Researcher: The target is CmtR, a helix-turn-helix transcriptional regulator from Citricoccus.

Its sequence: MLTIATRLDVMHRLGRAMADPTRSRILLSLLECPGYPAELARDLGLSRSNVSNHLTCLRDCGIVAVAPEGRRTRYAIADAHLTRALTALVEVTLAVDASAPCMDPGCSVPGCCDAAQAAS

The starting antibody Fv: VH: QVQLVQSGAEVKKPGSSVKVSCKASGYTGIAINMHWVRQAPGQGLEWMGIIYFISGRAYYNQRFKGRVTITADESTSTAYMELSSLRSEDTAVYYCARFHLFLKDFQYWGQGTLVTVSS VL: DIVMTQTPLSLSVTPGQPASISCRSSQSLVDKYGMTFLHWYLQKPGQSPQLLIYKASIRASGVPDRFSGSGSGTDFTLKISRVEAEDVGVYYCMQSLQYPPTFGQGTKLEIK

A model of the two together, with the target as the first chain:
């Protein structure tokens, strides 16, 4: 049974999804147009199975929707509000200092260093 | 099908300004960005700047700093490039183009707008 | 800015013969994820530029397989295995690793 995620659950699902560089690249591509595993794998330089695993993760999190299209499987961002939010997110500018300890083991911010493990 | 349609050719005198429009259509979602690239007659391609539609924030090639203004109207999916204090060396074809967010190639180009600056 | 240098600046080729265009960048075009941000464009006479090859080696949709791209780091090559009359125009490489995006000078391809 599908249920509507709470506002906090939406934030958590998106955060965990985007922490992975490959899933972030997939989401950026899907902002442009609906995508197919073979084309995404070509563009990302990854195996089709690797890309399919990431797409399955995004689908199971409710972030992308899937539909059959002849012999291909078509993926798109699941919600128009999510499309607009990700589009706005693309326009965000962060001033960063690569030497800053934010994701450093010595960082005192509660929970910050735990989030860094999703970056693989 | 994504299309970028630009305003028509213009003839201008030195010291005046020109404003070129670029309307995007055929997106399934929101137009995200628009770039401007120019090409003087017989010359190569030169990037001028980018506009983001939602924020209205623009970034410019330093070579044009102070003379170029890029704006956008999200509701009409139209970007504008205005170049002021025109000189004869500004005679060029001005293109709008859409940049892929991840691959960072120019997938779609407008048809180009010839701006001629002459006395 | 990253400087892009194309050679040759002009080519005159007999139909059916191969052509090769070199593009060099002043620094590596590979990002921290291993992606290469080098693209090739063809501008046919009187037309807008059109994407030919992206990520150094991938043909854009509708581009014939006689076009191929190769290279990595700072040295890149566009090859046409058998030049046809419709291939006439100016070829540009472009880097998009850093702002501002920058183009090579262009290589004009003509038929003998």
């Amino acid at each position: 049974m599908l249920t509507i995620a709470t506002r906090l659950d939406v934030m958590h699902r998106l955060g965990r999804a985007m922490a992975d560089p490959t899933r972030s690249r997939i989401l950026l591509s899907l902002l442009e147009c609906p995508g197919y595993p073979a084309e995404l794998a070509r563009d990302l330089g990854l195996s089709r199975s690797n890309v399919s695993n990431h797409l399955t993760c995004l689908r199971d999190c409710g972030i992308v929707a899937v539909a059959p299209e002849g012999r291909r499987t078509r993926y798109a961002i699941a919600d128009a509000h999510l499309t607009r939010a990700l589009t706005a997110l693309v326009e965000v500018t962060l001033a960063v200092d690569a030497s800053a300890p934010c994701m450093d083991p010595g960082c005192s911010v509660p929970g910050c260093c735990d989030a860094a493990q999703a970056a693989s | 099908q994504v299309q970028l349609v630009q305003s028509g050719a213009e003839v201008k005198k030195p010291g005046s300004s020109v404003k070129v429009s670029c309307k995007a259509s055929g997106y399934t979602g929101i137009a995200i960005n628009m770039h401007w690239v120019r090409q003087a007659p017989g010359q190569g391609l030169e990037w001028m700047g980018i506009i983001y539609f939602i924020s209205g924030r623009a970034y410019y090639n330093q070579r044009f700093k102070g003379r170029v203004t890029i704006t956008a109207d999200e509701s009409t999916s139209t970007a504008y490039m205005e170049l002021s204090s025109l000189r004869s060396e500004d005679t060029a074809v001005y293109y709008c183009a859409r940049f892929h967010l991840f691959l960072k190639d120019f997938q779609y180009w407008g048809q180009g707008t010839l701006v001629t600056v002459s006395s | 800015d990253i400087v892009m240098t194309q050679t040759p600046l002009s080519l005159s080729v007999t139909p059916g013969q191969p052509a090769s265009i070199s593009c060099r960048s002043s620094q590596s075009l590979v990002d921290k994820y291993g992606m290469t941000f080098l693209h090739w464009y063809l501008q046919k006479p009187g037309q807008s530029p059109q994407l030919l090859i992206y990520k150094a080696s991938i043909r854009a949709s509708g581009v014939p397989d006689r076009f191929s791209g190769s290279g990595s780091g700072t040295d890149f090559t566009l090859k046409i295995s058998r030049v046809e009359a419709e291939d006439v125009g100016v070829y540009y490489c472009m880097q998009s690793l850093q702002y501002p995006p920058t183009f090579g000078q262009g290589t004009k391809l003509e038929i003998k």

Where do they meet?

Modeller: On a mostly helical surface, including CmtR Pro21 to Glu32, Arg42 to Leu44, and the region around Glu91. Structures and binding effects here are computed, not measured. Antibody residues carry VH or VL, and each chain is numbered sequentially.

Researcher: What do VH F99M and F102E do?

Modeller: They are predicted to strengthen binding, and both enter the parent sequence. VH Phe102 lies against CmtR Arg25, Leu28 and Leu44. Glutamate gives up Leu28 but forms a salt bridge with Arg25, as VL Asp31 now does. VH residue 99 only grazes CmtR Glu32 either way. Charge pairing may help, but neither substitution is isolated.

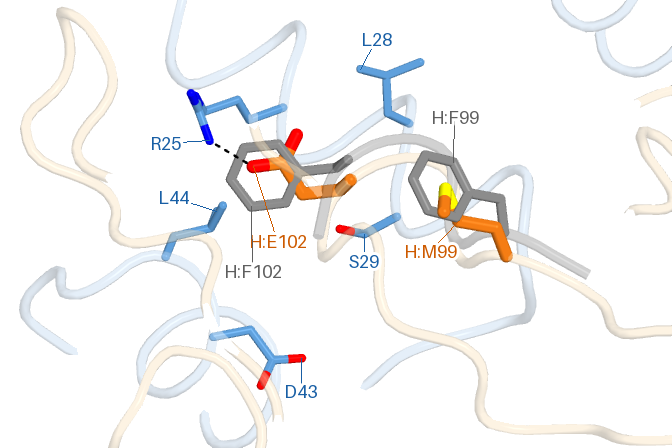
VH F102E and F99M near CmtR Arg25, Leu28 and Leu44, with old side chains gray, new ones orange and target residues blue. Only one of the repeated predictions is pictured each time, with dashes for its possible hydrogen bonds; a bond that most other predictions lack is treated as absent in the text.

Researcher: And VH I54F with Y59E?

Modeller: The rank is about the same, so the parent sequence stays. Phenylalanine keeps isoleucine's contacts with CmtR Arg84, Thr87, Ala88 and Glu91, suggesting room for a ring. VH residue 59 loses only a faint contact with CmtR Thr93.

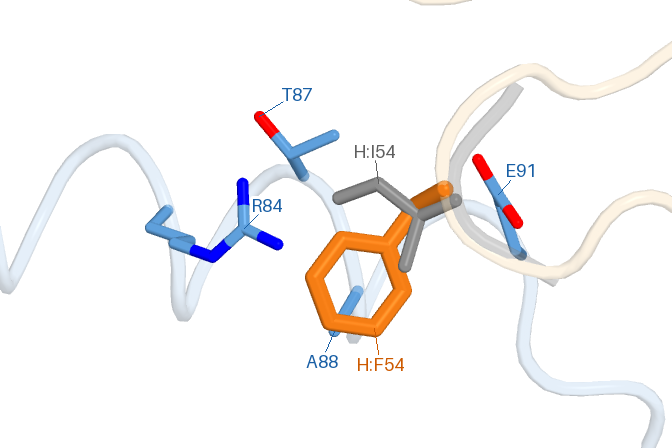
VH I54F beside CmtR Arg84, Thr87, Ala88 and Glu91.

Researcher: What about VH Y52K and F53R?

Modeller: That variant ranks far worse and is dropped. VH Tyr52 rests against CmtR Glu91, which VH Phe53 just brushes. Positive charges might seem suited to a glutamate, but the variant has no reliable modelled pose, so contacts cannot explain the result.

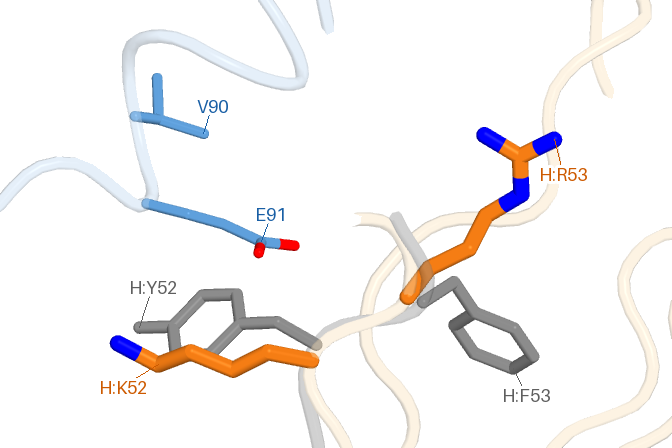
VH Y52K and F53R near CmtR Val90 and Glu91.

Researcher: How does VH E102I with VL I58K fare?

Modeller: Predicted binding hardly changes, and neither is kept. VH Ile102 trades the salt bridge to CmtR Arg25 for nonpolar contact with Leu28, perhaps an even exchange. VL Lys58 only skims CmtR Arg42, where isoleucine sits closely.

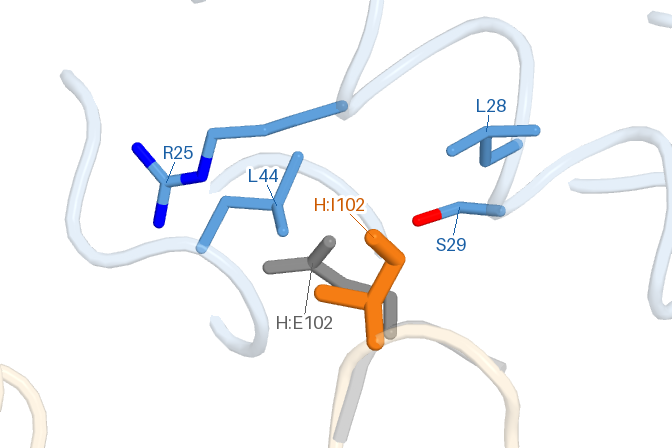
VH E102I among CmtR Arg25, Leu28, Ser29 and Leu44.

Researcher: And VH Y52F with I54S?

Modeller: It ranks about level with the parent sequence, which stands. VH Phe52 still meets CmtR Glu91, so the tyrosine hydroxyl looks dispensable. The small VH Ser54 gives up close contact with CmtR Arg84, Thr87 and Ala88 at little apparent cost.

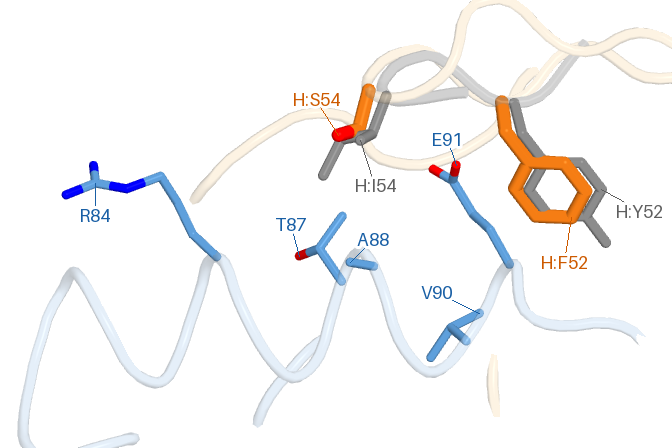
VH I54S and Y52F near CmtR Arg84, Thr87, Ala88 and Glu91.

Researcher: What happens with VH L103W and VL Y54F?

Modeller: The result is a much poorer predicted binder, and is set aside. In the parent sequence, VH Leu103 touches CmtR Asp43, and framework residue VL Tyr54 hydrogen-bonds to CmtR Arg42 and Asp43. Added bulk or the missing hydroxyl could be responsible, but the variant cannot be placed with confidence.

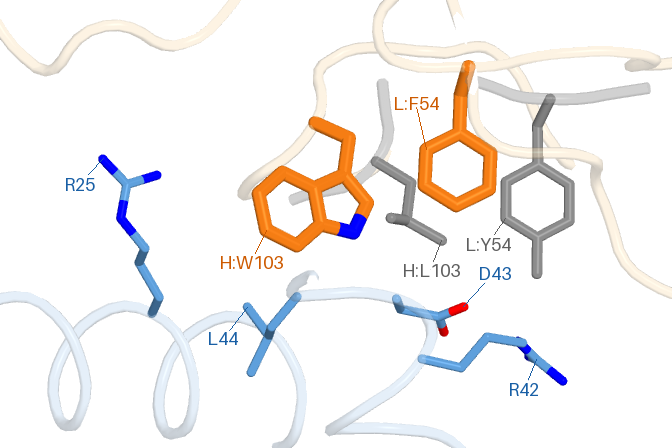
VH L103W and VL Y54F beside CmtR Arg42, Asp43 and Leu44.

Researcher: And VH S55D alone?

Modeller: It is predicted to weaken binding greatly, so serine stays. VH Ser55 makes backbone and side-chain hydrogen bonds with CmtR Glu91. No dependable pose emerges for aspartate, though repulsion between neighbouring carboxylates is a plausible cause.

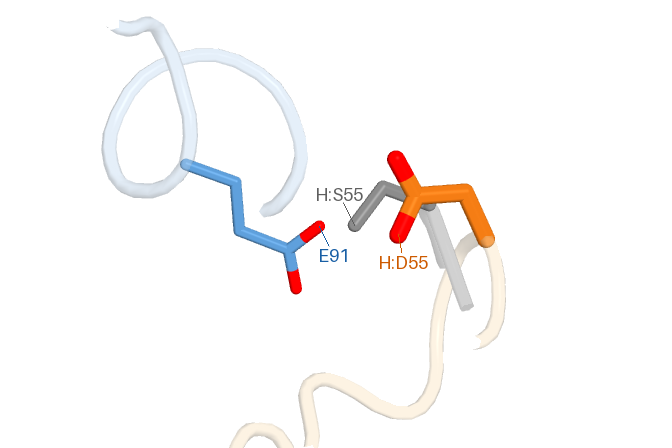
VH S55D next to CmtR Glu91.

Researcher: What about VH I54N with VL I58L?

Modeller: This pair ranks better and joins the parent sequence. VH Asn54 replaces isoleucine's contacts around CmtR Thr87 with a hydrogen bond to Arg84, while VL Leu58 lies against CmtR Arg42 as isoleucine does. An amide may suit the charged surroundings, but either substitution could supply the gain.

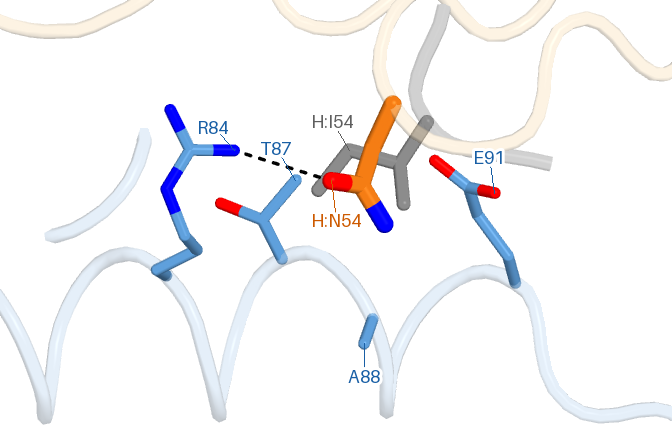
VH I54N near CmtR Arg84, Thr87, Ala88 and Glu91.

Researcher: How does VL K32Y compare?

Modeller: It ranks much the same and is not adopted. Lysine scarcely reaches CmtR Gln117 and tyrosine finds no lasting partner, so this position seems peripheral.

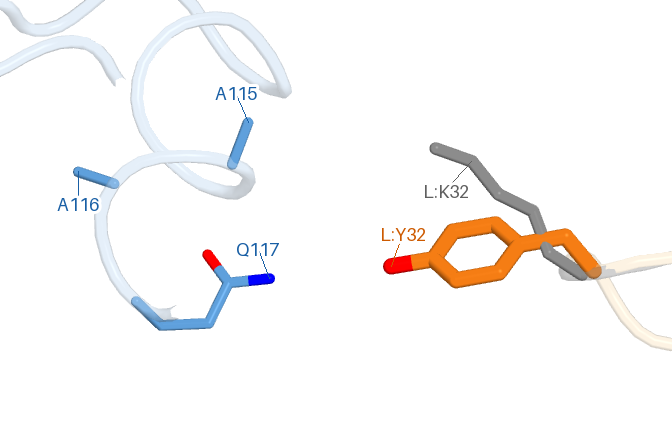
VL K32Y near CmtR Ala115, Ala116 and Gln117.

Researcher: And VH L103H with VL Y33D?

Modeller: Predicted binding is essentially unchanged, so the parent sequence holds. VH His103 keeps leucine's contact with CmtR Asp43 and adds a hydrogen bond, while VL Asp33 loses most of tyrosine's contact with CmtR Pro21 and Arg25. Gain and loss may cancel.

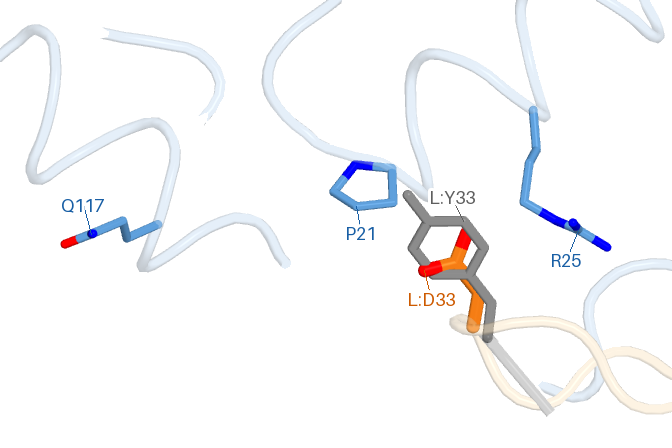
VL Y33D beside CmtR Pro21 and Arg25.

Researcher: What do VH N54S and VL Y99A do?

Modeller: They leave the rank about where it is, and neither carries forward. Serine swaps asparagine's hydrogen bond to CmtR Arg84 for a backbone one with Glu91. VL residue 99 has no persistent target contact in either form.

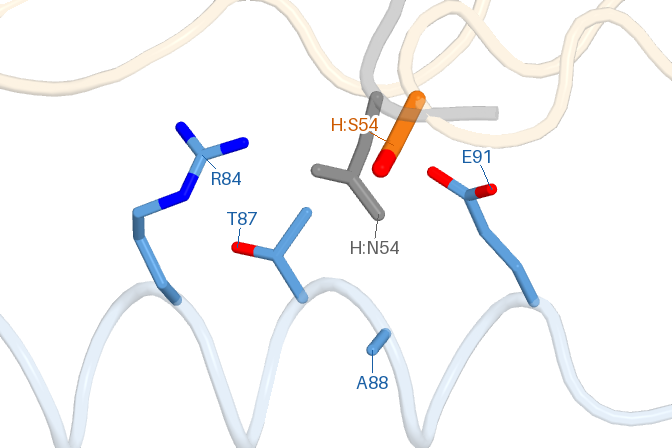
VH N54S near CmtR Arg84 and Glu91.

Researcher: And VH S55T with VL L97A?

Modeller: That variant ranks worse and is discarded. Threonine still hydrogen-bonds to CmtR Glu91 and presses against it, but serine's backbone bond is gone. The extra methyl may disturb the fit. VL residue 97 has no stable target contact before or after, though an indirect effect remains possible.

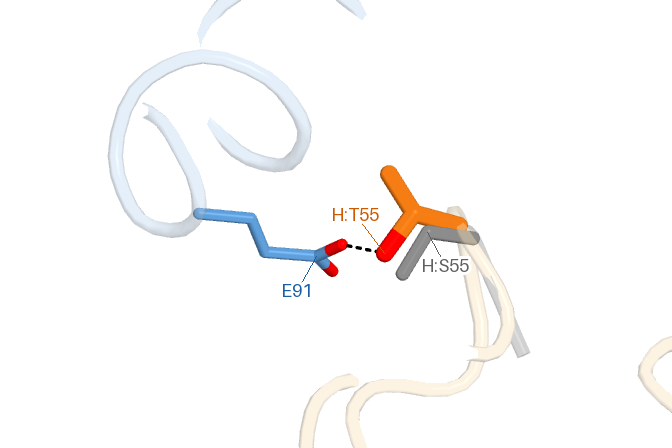
VH S55T next to CmtR Glu91.

Researcher: What about VH E102L alone?

Modeller: It gives a better predicted binder, which becomes the parent sequence. Leucine stays against CmtR Arg25 but loses glutamate's salt bridge and its contact with Leu44. Meanwhile VL Lys55 gains a hydrogen bond to the backbone of CmtR Asp43. Leucine may suit the arginine's nonpolar stem while avoiding the cost of burying a charge. The salt bridge appears unnecessary.

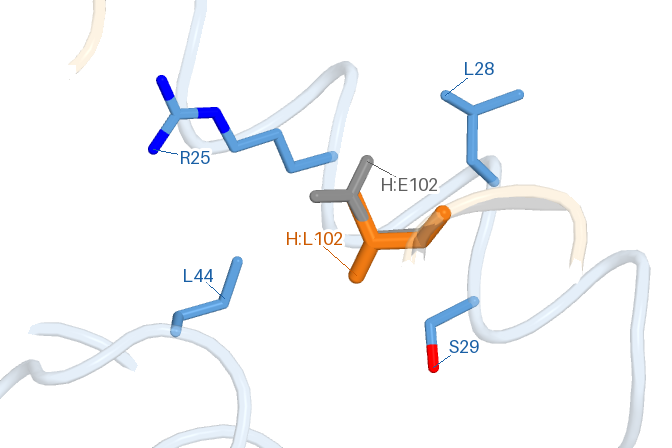
VH E102L among CmtR Arg25, Leu28, Ser29 and Leu44.

Researcher: How do VH N54V and L102F fare?

Modeller: They are predicted to weaken binding sharply, and are dropped. VH Asn54, which now sits against CmtR Glu91, gives way to a valine touching Thr87 and Ala88. VH Phe102 reaches CmtR Leu28 and Leu44 as well as Arg25. These broader contacts do not explain the decline, and neither substitution can be singled out.

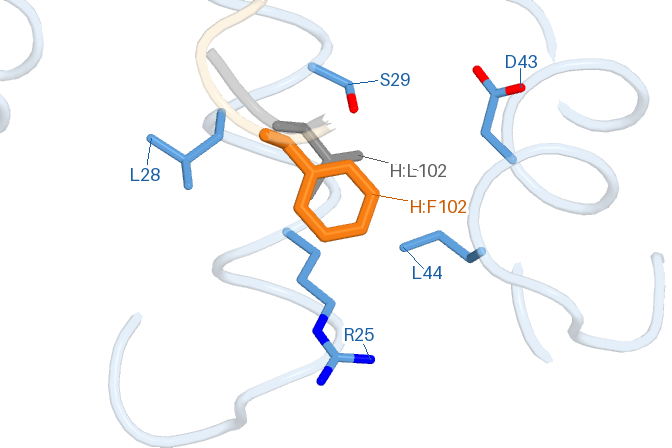
VH L102F among CmtR Arg25, Leu28 and Leu44.

Researcher: And VH N54H?

Modeller: Its rank is about equal, so asparagine stays. Histidine loses the backbone hydrogen bond with CmtR Glu91 and only brushes that residue, suggesting this bond matters little.

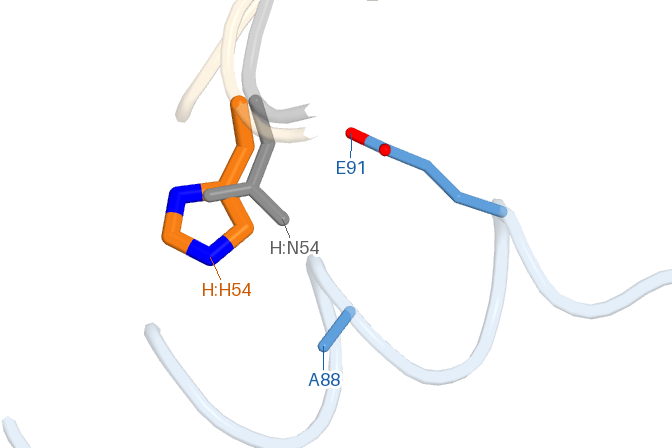
VH N54H near CmtR Ala88 and Glu91.

Researcher: Which design ranks best overall?

Modeller: The one carrying VH I54N, F99M and F102L with VL I58L. It ranks far better than the start, and its predicted interface is moderately confident.

Its sequence: VH: QVQLVQSGAEVKKPGSSVKVSCKASGYTGIAINMHWVRQAPGQGLEWMGIIYFNSGRAYYNQRFKGRVTITADESTSTAYMELSSLRSEDTAVYYCARMHLLLKDFQYWGQGTLVTVSS VL: DIVMTQTPLSLSVTPGQPASISCRSSQSLVDKYGMTFLHWYLQKPGQSPQLLIYKASLRASGVPDRFSGSGSGTDFTLKISRVEAEDVGVYYCMQSLQYPPTFGQGTKLEIK

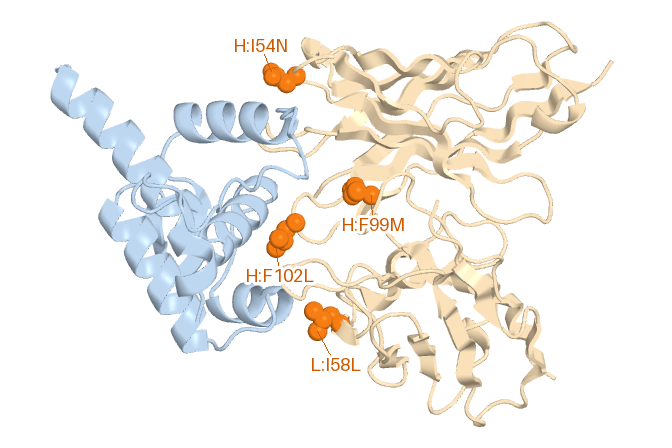
The whole final complex, with CmtR pale blue, the Fv pale orange and side chains that differ from the start as orange spheres.

Researcher: What does this target want from a binder?

Modeller: At CmtR Glu91, the predictions favor the small, neutral, hydrogen-bonding VH Ser55 and an aromatic ring at VH 52. Against CmtR Arg25, they favor leucine at VH 102 over glutamate, and probably over phenylalanine. Around CmtR Arg42 and Asp43, they favor keeping the hydrogen-bonding VL Tyr54, with leucine at VL 58 and leucine or perhaps histidine at VH 103. VH 54 accepts varied side chains, including polar ones.

CmtR Leu31 and Glu32 are held by VH Ile32, His100, Leu101 and the salt-bridging Arg98, although no variant tests those positions.

The predictions argue against aspartate at VH 55. With less certainty about the individual cause, they also disfavor threonine there, basic residues at VH 52 and 53, VH Trp103 with VL Phe54, and VH Val54 with VH Phe102. Broader contact alone does not make a better predicted binder.